Interviewer: How does a small protein grip a surface where greasy side chains lie among both acids and bases? That is the problem posed by this acyl carrier protein from Streptomycetaceae.

The target sequence is: MSQQTDLQSASLQESAVLVEVRAQTAKELGIDLDGVADDSVFKQLPGADSVRLLRIVAQIERVYEVEFEDEDIFDIQTPRQLAGLVLAQAGAEG

The starting design, a 78-residue minibinder, is: VAAQRPKRRHEHPPSEEEIAKIILFFLIILLEFIRRFREEPGPPPDDEDDEYLIEYLARRAARMLAKFAEVMRRRRRQ

Predicted starting complex, target first:
């Protein structure tokens, strides 16, 4: 029922979360930020592997103080998907 | 008996095969982490990040095993 804050947070935070996710990805992989699009497939990016992807996810959890479900981590493929998880968890936390 | 159906597609219990895939996923990551550790003979510049990742993996693995055990217990009892 308290979705008023969630809608406001989603519209304002989504672009910021996407930038943060792309920045963490570029930093971890040692590539340019422009090389990480919102819909890039993480595992297809240069230098990507499962350990580095999980480190990116863990760092995002630390930044936003959220904890994703294991099933959701397994299914992440793109920065947009990871940003969506942040927004969903941040809304639930309130 | 059927009342134990989870609500949404993110639930663990509907597919033992899916649970196994997620466990294997984390196991492969752990093995890759161990491989990286052995490839680099010296410690990284800041092993606090490595310690955090090990703790993170251990927490995830323990929780996954607990979820799996809980599902199996419920199915056996039901």
């Amino acid at each position: 029922m308290s979705q008023q804050t969630d809608l406001q947070s989603a519209s304002l935070q989504e672009s910021a979360v996407l930038v943060e996710v792309r920045a963490q990805t570029a930093k971890e992989l040692g590539i340019d930020l422009d090389g990480v699009a919102d819909d890039s497939v993480f595992k297809q990016l240069p230098g990507a592997d499962s350990v580095r992807l999980l480190r990116i996810v863990a760092q995002i959890e630390r930044v936003y103080e959220v904890e994703f479900e294991d099933e959701d981590i397994f299914d992440i493929q793109t920065p947009r998907q990871l940003a969506g998880l942040v927004l969903a968890q941040a809304g639930a936390e309130g | 008996v059927a009342a134990q159906r989870p609500k949404r597609r993110h639930e663990h219990p509907p597919s033992e095969e899916e649970i196994a895939k997620i466990i294997l996923f984390f196991l492969i990551i752990l093995l890759e982490f161990i491989r990286r550790f052995r490839e680099e003979p010296g410690p990284p510049p800041d092993d606090e990040d490595d310690e955090y990742l090990i703790e993170y993996l251990a927490r995830r693995a323990a929780r996954m095993l607990a979820k799996f055990a809980e599902v199996m217990r419920r199915r056996r009892r039901q």

Designer: Every structure and binding outcome here is computed, and none is measured. The binder's first helix lies against the target's Val51, Leu54 and Phe74, while its second reaches charged residues from Arg55 to Glu71. Each trial is compared with the incumbent, the best design so far.

Interviewer: Binder Asp50, on the second helix, forms a salt bridge with the target's Arg55. Could changing aspartate 50 to phenylalanine tighten the hold?

Designer: Yes, a tighter hold is predicted, making this the incumbent. The ring finds no lasting contact, but binder Asp49 takes over the bridge to Arg55, and binder Arg60 settles against the target's Asp70. The benefit may be indirect, with a neighbouring acid covering the loss.

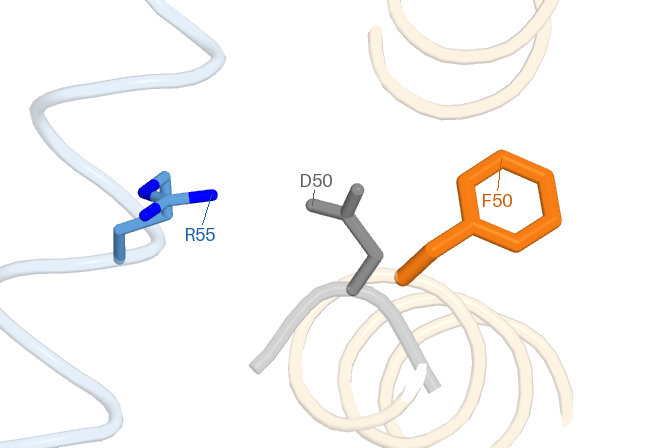
Aspartate 50 to phenylalanine near the target's Arg55, with the old side chain gray, the new one orange and target residues blue. Only one of the repeated predictions is pictured each time, with dashes for its possible hydrogen bonds; the text goes by what most predictions agree on, which may be fewer bonds.

Interviewer: On the binder's first helix, Phe25 touches the target's Phe74, while Arg36 bridges to the target's Asp49, touches Val51 and sits near the like-charged Arg52. If we change phenylalanine 25 to methionine and arginine 36 to asparagine, do we lose affinity?

Designer: Yes, predicted affinity falls, and the incumbent stays. The variant has no reliable placement on the target. Losing either the aromatic contact or the salt bridge could be responsible.

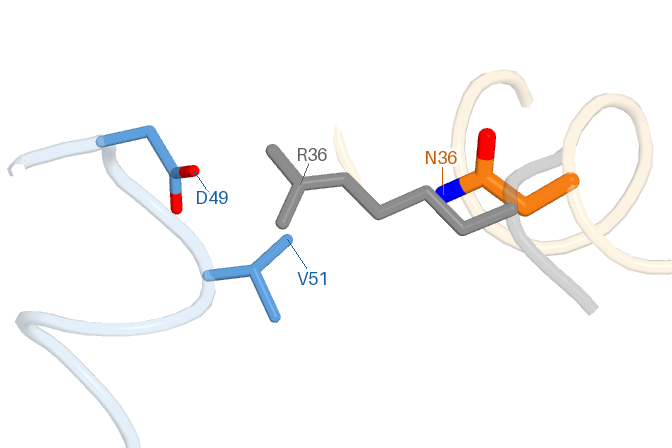
Arginine 36 to asparagine, laid onto the earlier design's pose, with the target's Asp49 and Val51.

Interviewer: Binder Phe26, also on the first helix, rests against the target's Leu54, Asp70 and Ile73. What is the impact of phenylalanine 26 to methionine?

Designer: Computed binding strength decreases, so the change is dropped. How this variant docks is uncertain, but a flexible chain probably fills the space less well than a flat, rigid ring.

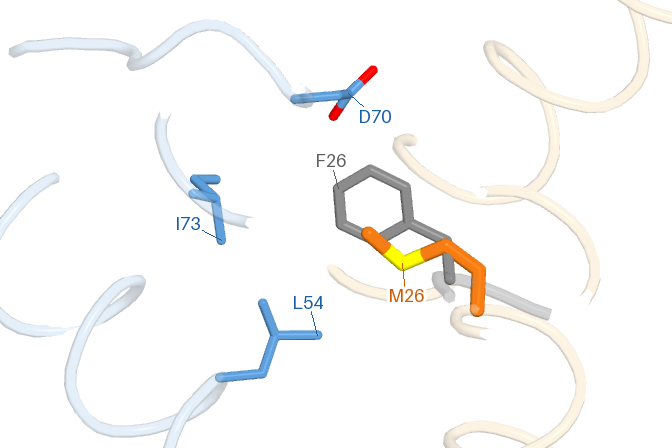
Phenylalanine 26 to methionine, with the target's Leu54, Asp70 and Ile73.

Interviewer: On the second helix, binder Arg63 pairs with the target's Glu67 and Asp70, and binder Lys67 with Glu71. Should I expect arginine 63 to phenylalanine plus lysine 67 to isoleucine to boost binding?

Designer: No, expect a steep decline, and neither is kept. No convincing complex emerges. Together the changes replace positive charges with hydrocarbon opposite an acidic patch, probably leaving its carboxylates without partners.

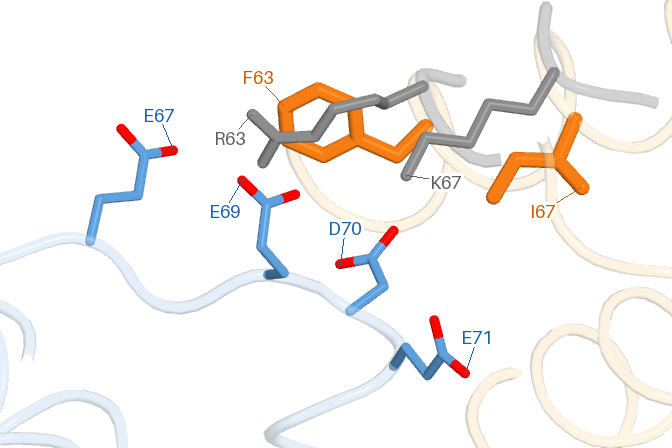
Arginine 63 to phenylalanine and lysine 67 to isoleucine, with the target's Glu67, Glu69, Asp70 and Glu71.

Interviewer: Binder Leu53, on that same helix, leans on the target's Arg55, and Lys67 still pairs with Glu71. Suppose we introduce leucine 53 to phenylalanine and lysine 67 to arginine. What happens?

Designer: Binding is predicted to improve, and both enter the incumbent. Phe53 spreads across the target's Leu54, Arg55 and Ala58, while Arg67 bridges to Asp70 as well as Glu71. Binder Asp49 lets go of Arg55, and binder Arg63 of Asp70. A broader ring and a forked positive group both plausibly help, but their shares cannot be separated.

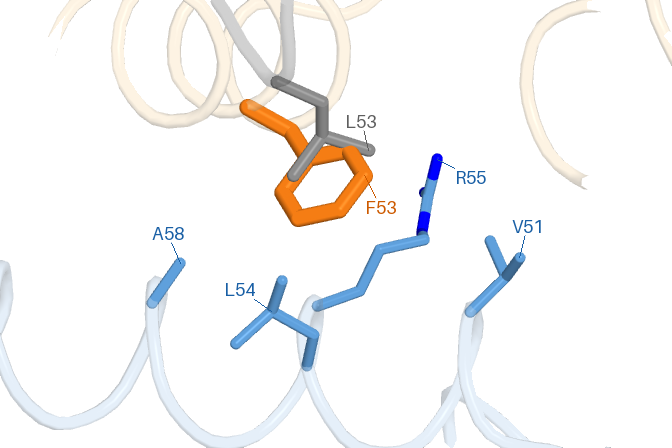
Leucine 53 to phenylalanine, with the target's Val51, Leu54, Arg55 and Ala58.

Interviewer: Binder Arg9, in the opening loop, has no stable contact, while Glu48 on the second helix bridges to the target's Arg62. What follows from arginine 9 to isoleucine with glutamate 48 to methionine?

Designer: Little, by prediction, so the incumbent stands. Ile9 reaches the target's Asp72, Asp75, Ile76, Gln81 and Leu85, but Met48 loses hold of Arg62, and binder Arg67 releases Asp70. Gains and losses may roughly cancel.

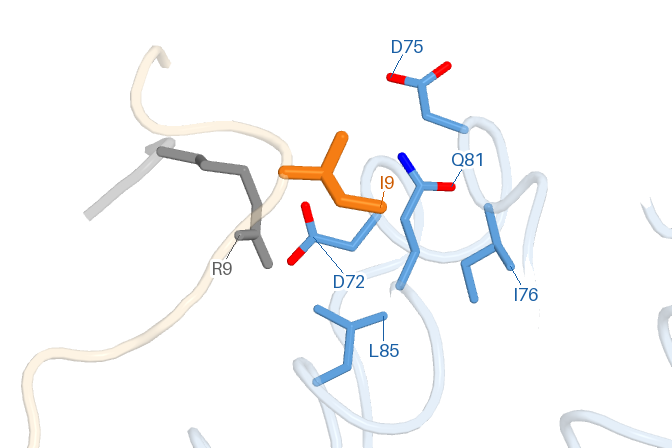
Arginine 9 to isoleucine, with the old binder laid onto the new pose, near the target's Asp72, Asp75, Ile76, Gln81 and Leu85.

Interviewer: Binder Phe26 still touches the target's Leu54, Asp70 and Ile73. Could phenylalanine 26 to tyrosine give a tighter grip?

Designer: Yes, the modelled grip tightens, and this becomes the incumbent. Tyr26 gives up Ile73, stays against Leu54 and Asp70, and adds a hydrogen bond to Asp70. Tyrosine seems to suit this border, offering a ring to the leucine and a hydroxyl to the acid.

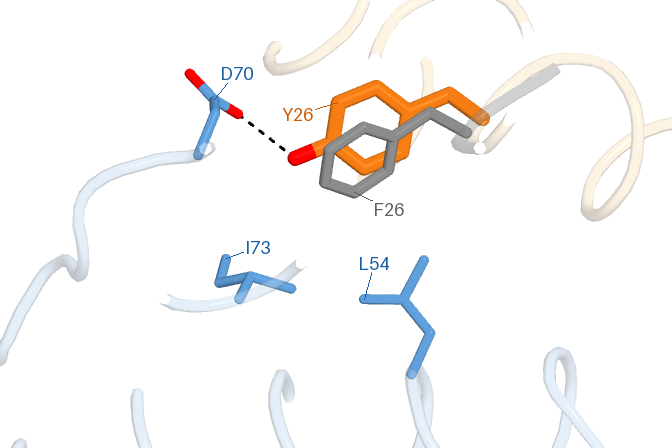
Phenylalanine 26 to tyrosine, with the target's Leu54, Asp70 and Ile73.

Interviewer: Binder Glu11, in the loop, has no regular partner, and Arg59 on the second helix only grazes the target's Glu67. Do glutamate 11 to tryptophan and arginine 59 to tyrosine cost affinity?

Designer: Yes, computed affinity drops, and both are discarded. Trp11 finds no partner, although Tyr59 rests on Glu67 and hydrogen bonds to it. The contacts do not explain the decline, though losing a positive charge near an acid may matter.

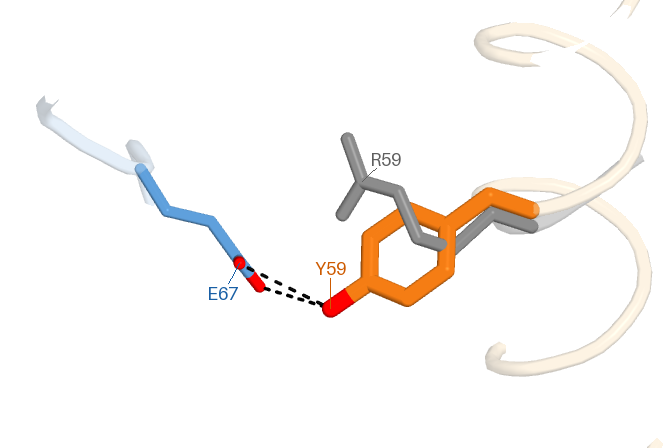
Arginine 59 to tyrosine, with the target's Glu67.

Interviewer: Neither Glu11 nor Phe50 of the binder holds the target steadily. What is the impact of glutamate 11 to tryptophan with phenylalanine 50 to threonine?

Designer: Predicted binding strength decreases, leaving the incumbent in place. Trp11 remains unengaged, and Thr50 just brushes the target's Arg55. Threonine is a relatively poor helix former, which could matter, but the tryptophan may equally be responsible.

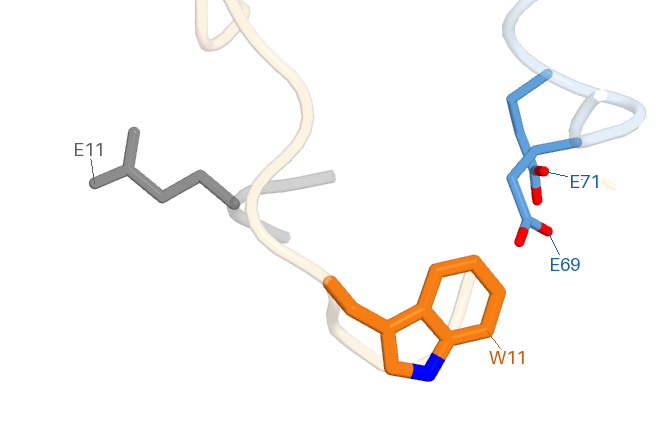
Glutamate 11 to tryptophan, with the old binder laid onto the new pose, near the target's Glu69 and Glu71.

Interviewer: Binder Arg63 bridges to the target's Glu67, and Glu11 is still free. Should I expect a boost from glutamate 11 to tryptophan with arginine 63 to isoleucine?

Designer: No, expect a decline, so neither is adopted. Ile63 hardly reaches Glu67, and Trp11 again holds nothing. The lost bridge is a plausible cause, but the tryptophan appears in each of these weaker pairs and is never tested alone.

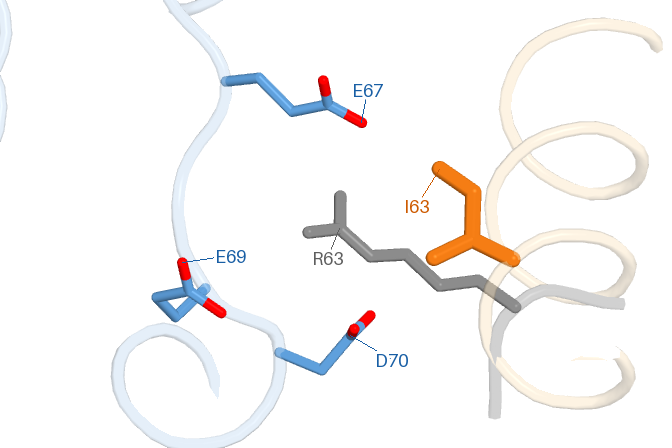
Arginine 63 to isoleucine, with the target's Glu67, Glu69 and Asp70.

Interviewer: Binder Asp49, on the second helix, now pairs with the target's Arg62. Suppose we change aspartate 49 to lysine?

Designer: Predicted binding hardly moves, and the incumbent remains. Lys49 loses the bridge and only skims the target's Arg55, while binder Phe33 gains contact with Arg55 and binder Leu57 with Leu54. That packing may compensate, or this bridge may simply contribute little.

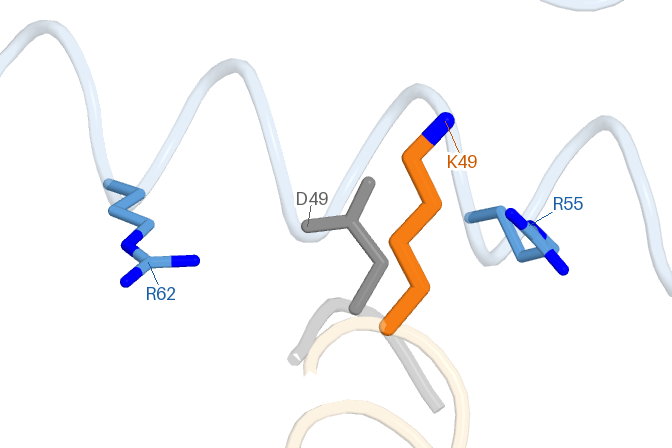
Aspartate 49 to lysine, with the target's Arg55 and Arg62.

Interviewer: Binder Arg36 meets the target's Asp49 and Val51. Binder Arg60, on the second helix, bridges to Glu61 and Asp70, hydrogen bonds to the Phe68 backbone and touches Ile73. A verdict on arginine 36 to lysine with arginine 60 to methionine?

Designer: Decline, as modelled, and neither is retained. Lys36 preserves its bridge but loses Val51, as does binder Glu32. Met60 makes only glancing contact with Asp70 and Ile73. Losing the polar network at position 60 looks the likelier cause, though it is not isolated.

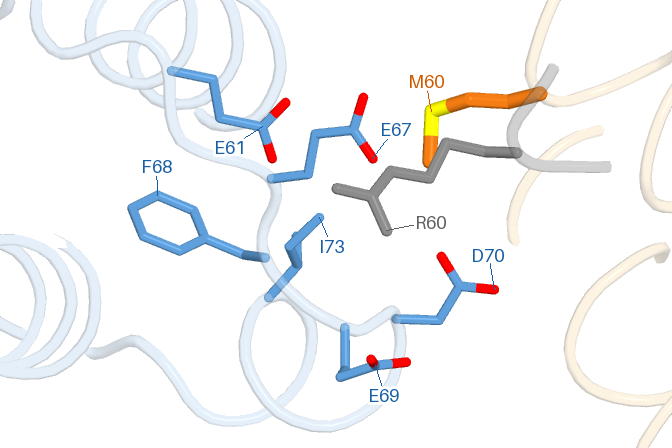
Arginine 60 to methionine, with the target's Glu61, Glu67, Phe68, Glu69, Asp70 and Ile73.

Interviewer: Binder Gln4 in the loop and Phe37 on the first helix make no persistent target contact. Could glutamine 4 to alanine and phenylalanine 37 to valine tighten the hold?

Designer: Yes, the computed hold is tighter, and both join the incumbent. Neither new residue engages the target. Elsewhere, binder Phe25 meets the target's Ser50, binder Phe33 meets Arg55, and binder Tyr52 hydrogen bonds to the Ala58 backbone, while binder Ile22 leaves Asp70 and Glu71. The helices may sit differently, but the cause is unclear.

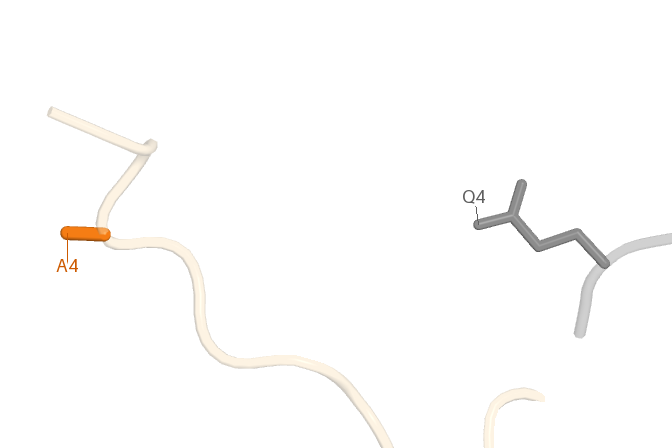
Glutamine 4 to alanine, with the old binder laid onto the new pose and no target residue close enough to draw.

Interviewer: On the second helix, binder Tyr56 covers the target's Leu54, Ala58 and Glu61, hydrogen bonding to that glutamate, and Arg60 still links Glu61, Phe68 and Asp70. With tyrosine 56 to leucine and arginine 60 to alanine, do we lose affinity?

Designer: Yes, predicted affinity falls sharply, and the incumbent stays. No dependable binding arrangement appears. The pair removes bulk and polar partners for Glu61 together, probably hollowing out the middle of the interface.

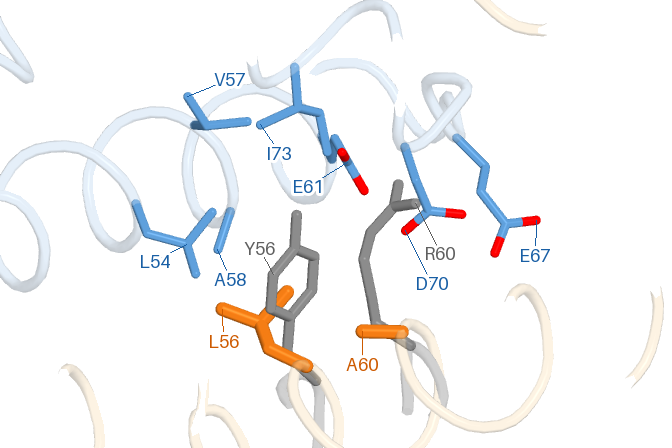
Tyrosine 56 to leucine and arginine 60 to alanine, laid onto the earlier design's pose, with target residues including Leu54, Ala58, Glu61 and Asp70.

Interviewer: Binder Tyr26 touches the target's Leu54 and hydrogen bonds to Asp70. What is the impact of tyrosine 26 to phenylalanine?

Designer: Modelled binding strength decreases greatly, so tyrosine stays. Phe26 regains Ile73 but loses the hydrogen bond, and the recently gained contacts of binder Phe25, Phe33 and Tyr52 disappear. Only a hydroxyl differs, suggesting that it helps position the whole binder.

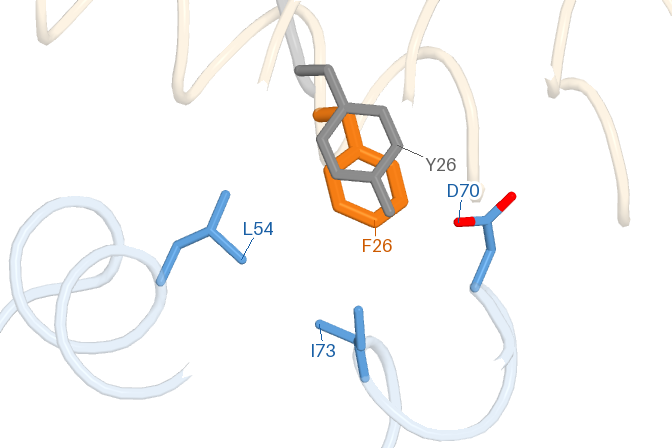
Tyrosine 26 to phenylalanine, with the target's Leu54, Asp70 and Ile73.

Interviewer: Binder His10, in the loop, has no firm contact now. Tyr52, on the second helix, lies against the target's Ala58 and Arg62 and bonds to the Ala58 backbone. Should I expect a boost from histidine 10 to aspartate with tyrosine 52 to glutamate?

Designer: No, expect a decline, and both are set aside. Asp10 stays unattached. Glu52 bridges to Arg62, but binder Glu48 and Asp49 lose their bridges to it, with Asp49 turning to Arg55. The new acid may merely displace its neighbours while sacrificing the ring's packing.

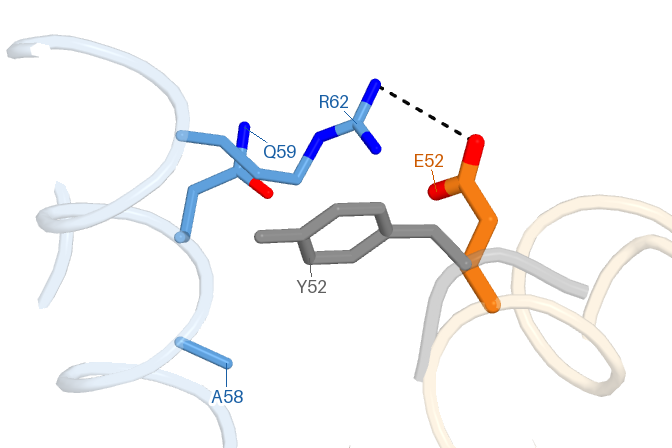
Tyrosine 52 to glutamate, with the target's Ala58, Gln59 and Arg62.

Interviewer: Which design comes out best overall?

Designer: The incumbent carrying Ala4, Tyr26, Val37, Phe50, Phe53 and Arg67. It is predicted to bind far better than the start, with a confidently modelled interface.

Its sequence is: VAAARPKRRHEHPPSEEEIAKIILFYLIILLEFIRRVREEPGPPPDDEDFEYFIEYLARRAARMLARFAEVMRRRRRQ

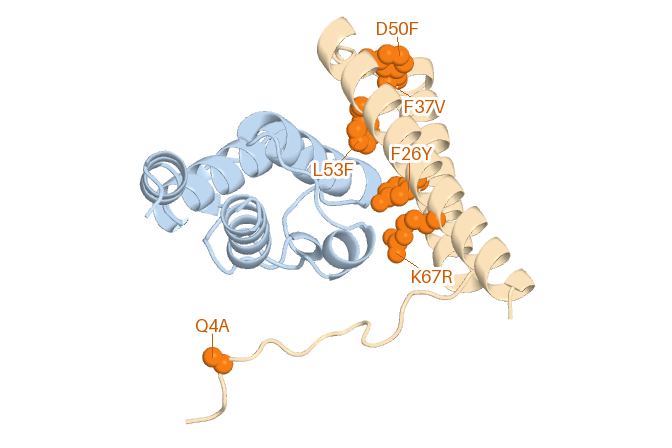
The whole final complex, with the target pale blue, the binder pale orange and side chains that differ from the start as orange spheres.

Interviewer: So what does this target want from a binder?

Designer: The predictions favor rings over the target's Leu54 and Ala58, supplied by binder Tyr26, Tyr52, Phe53 and Tyr56, with binder Phe25, Ile29 and Phe33 covering Ser50, Val51 and Phe74. The clearest single preference is tyrosine at binder position 26, bonding to the target's Asp70.

They also favor arginines at binder positions 59, 60, 63 and 67, facing the target's Glu61, Glu67, Asp70 and Glu71, and at 36, facing its Asp49, though that evidence comes from paired changes. The binder's acids near the target's Arg62 seem more negotiable. Designs fare worse in the predictions when they trade those positive charges for neutral side chains or strip out the interface rings, and adding bulk to the loop brings no evident benefit.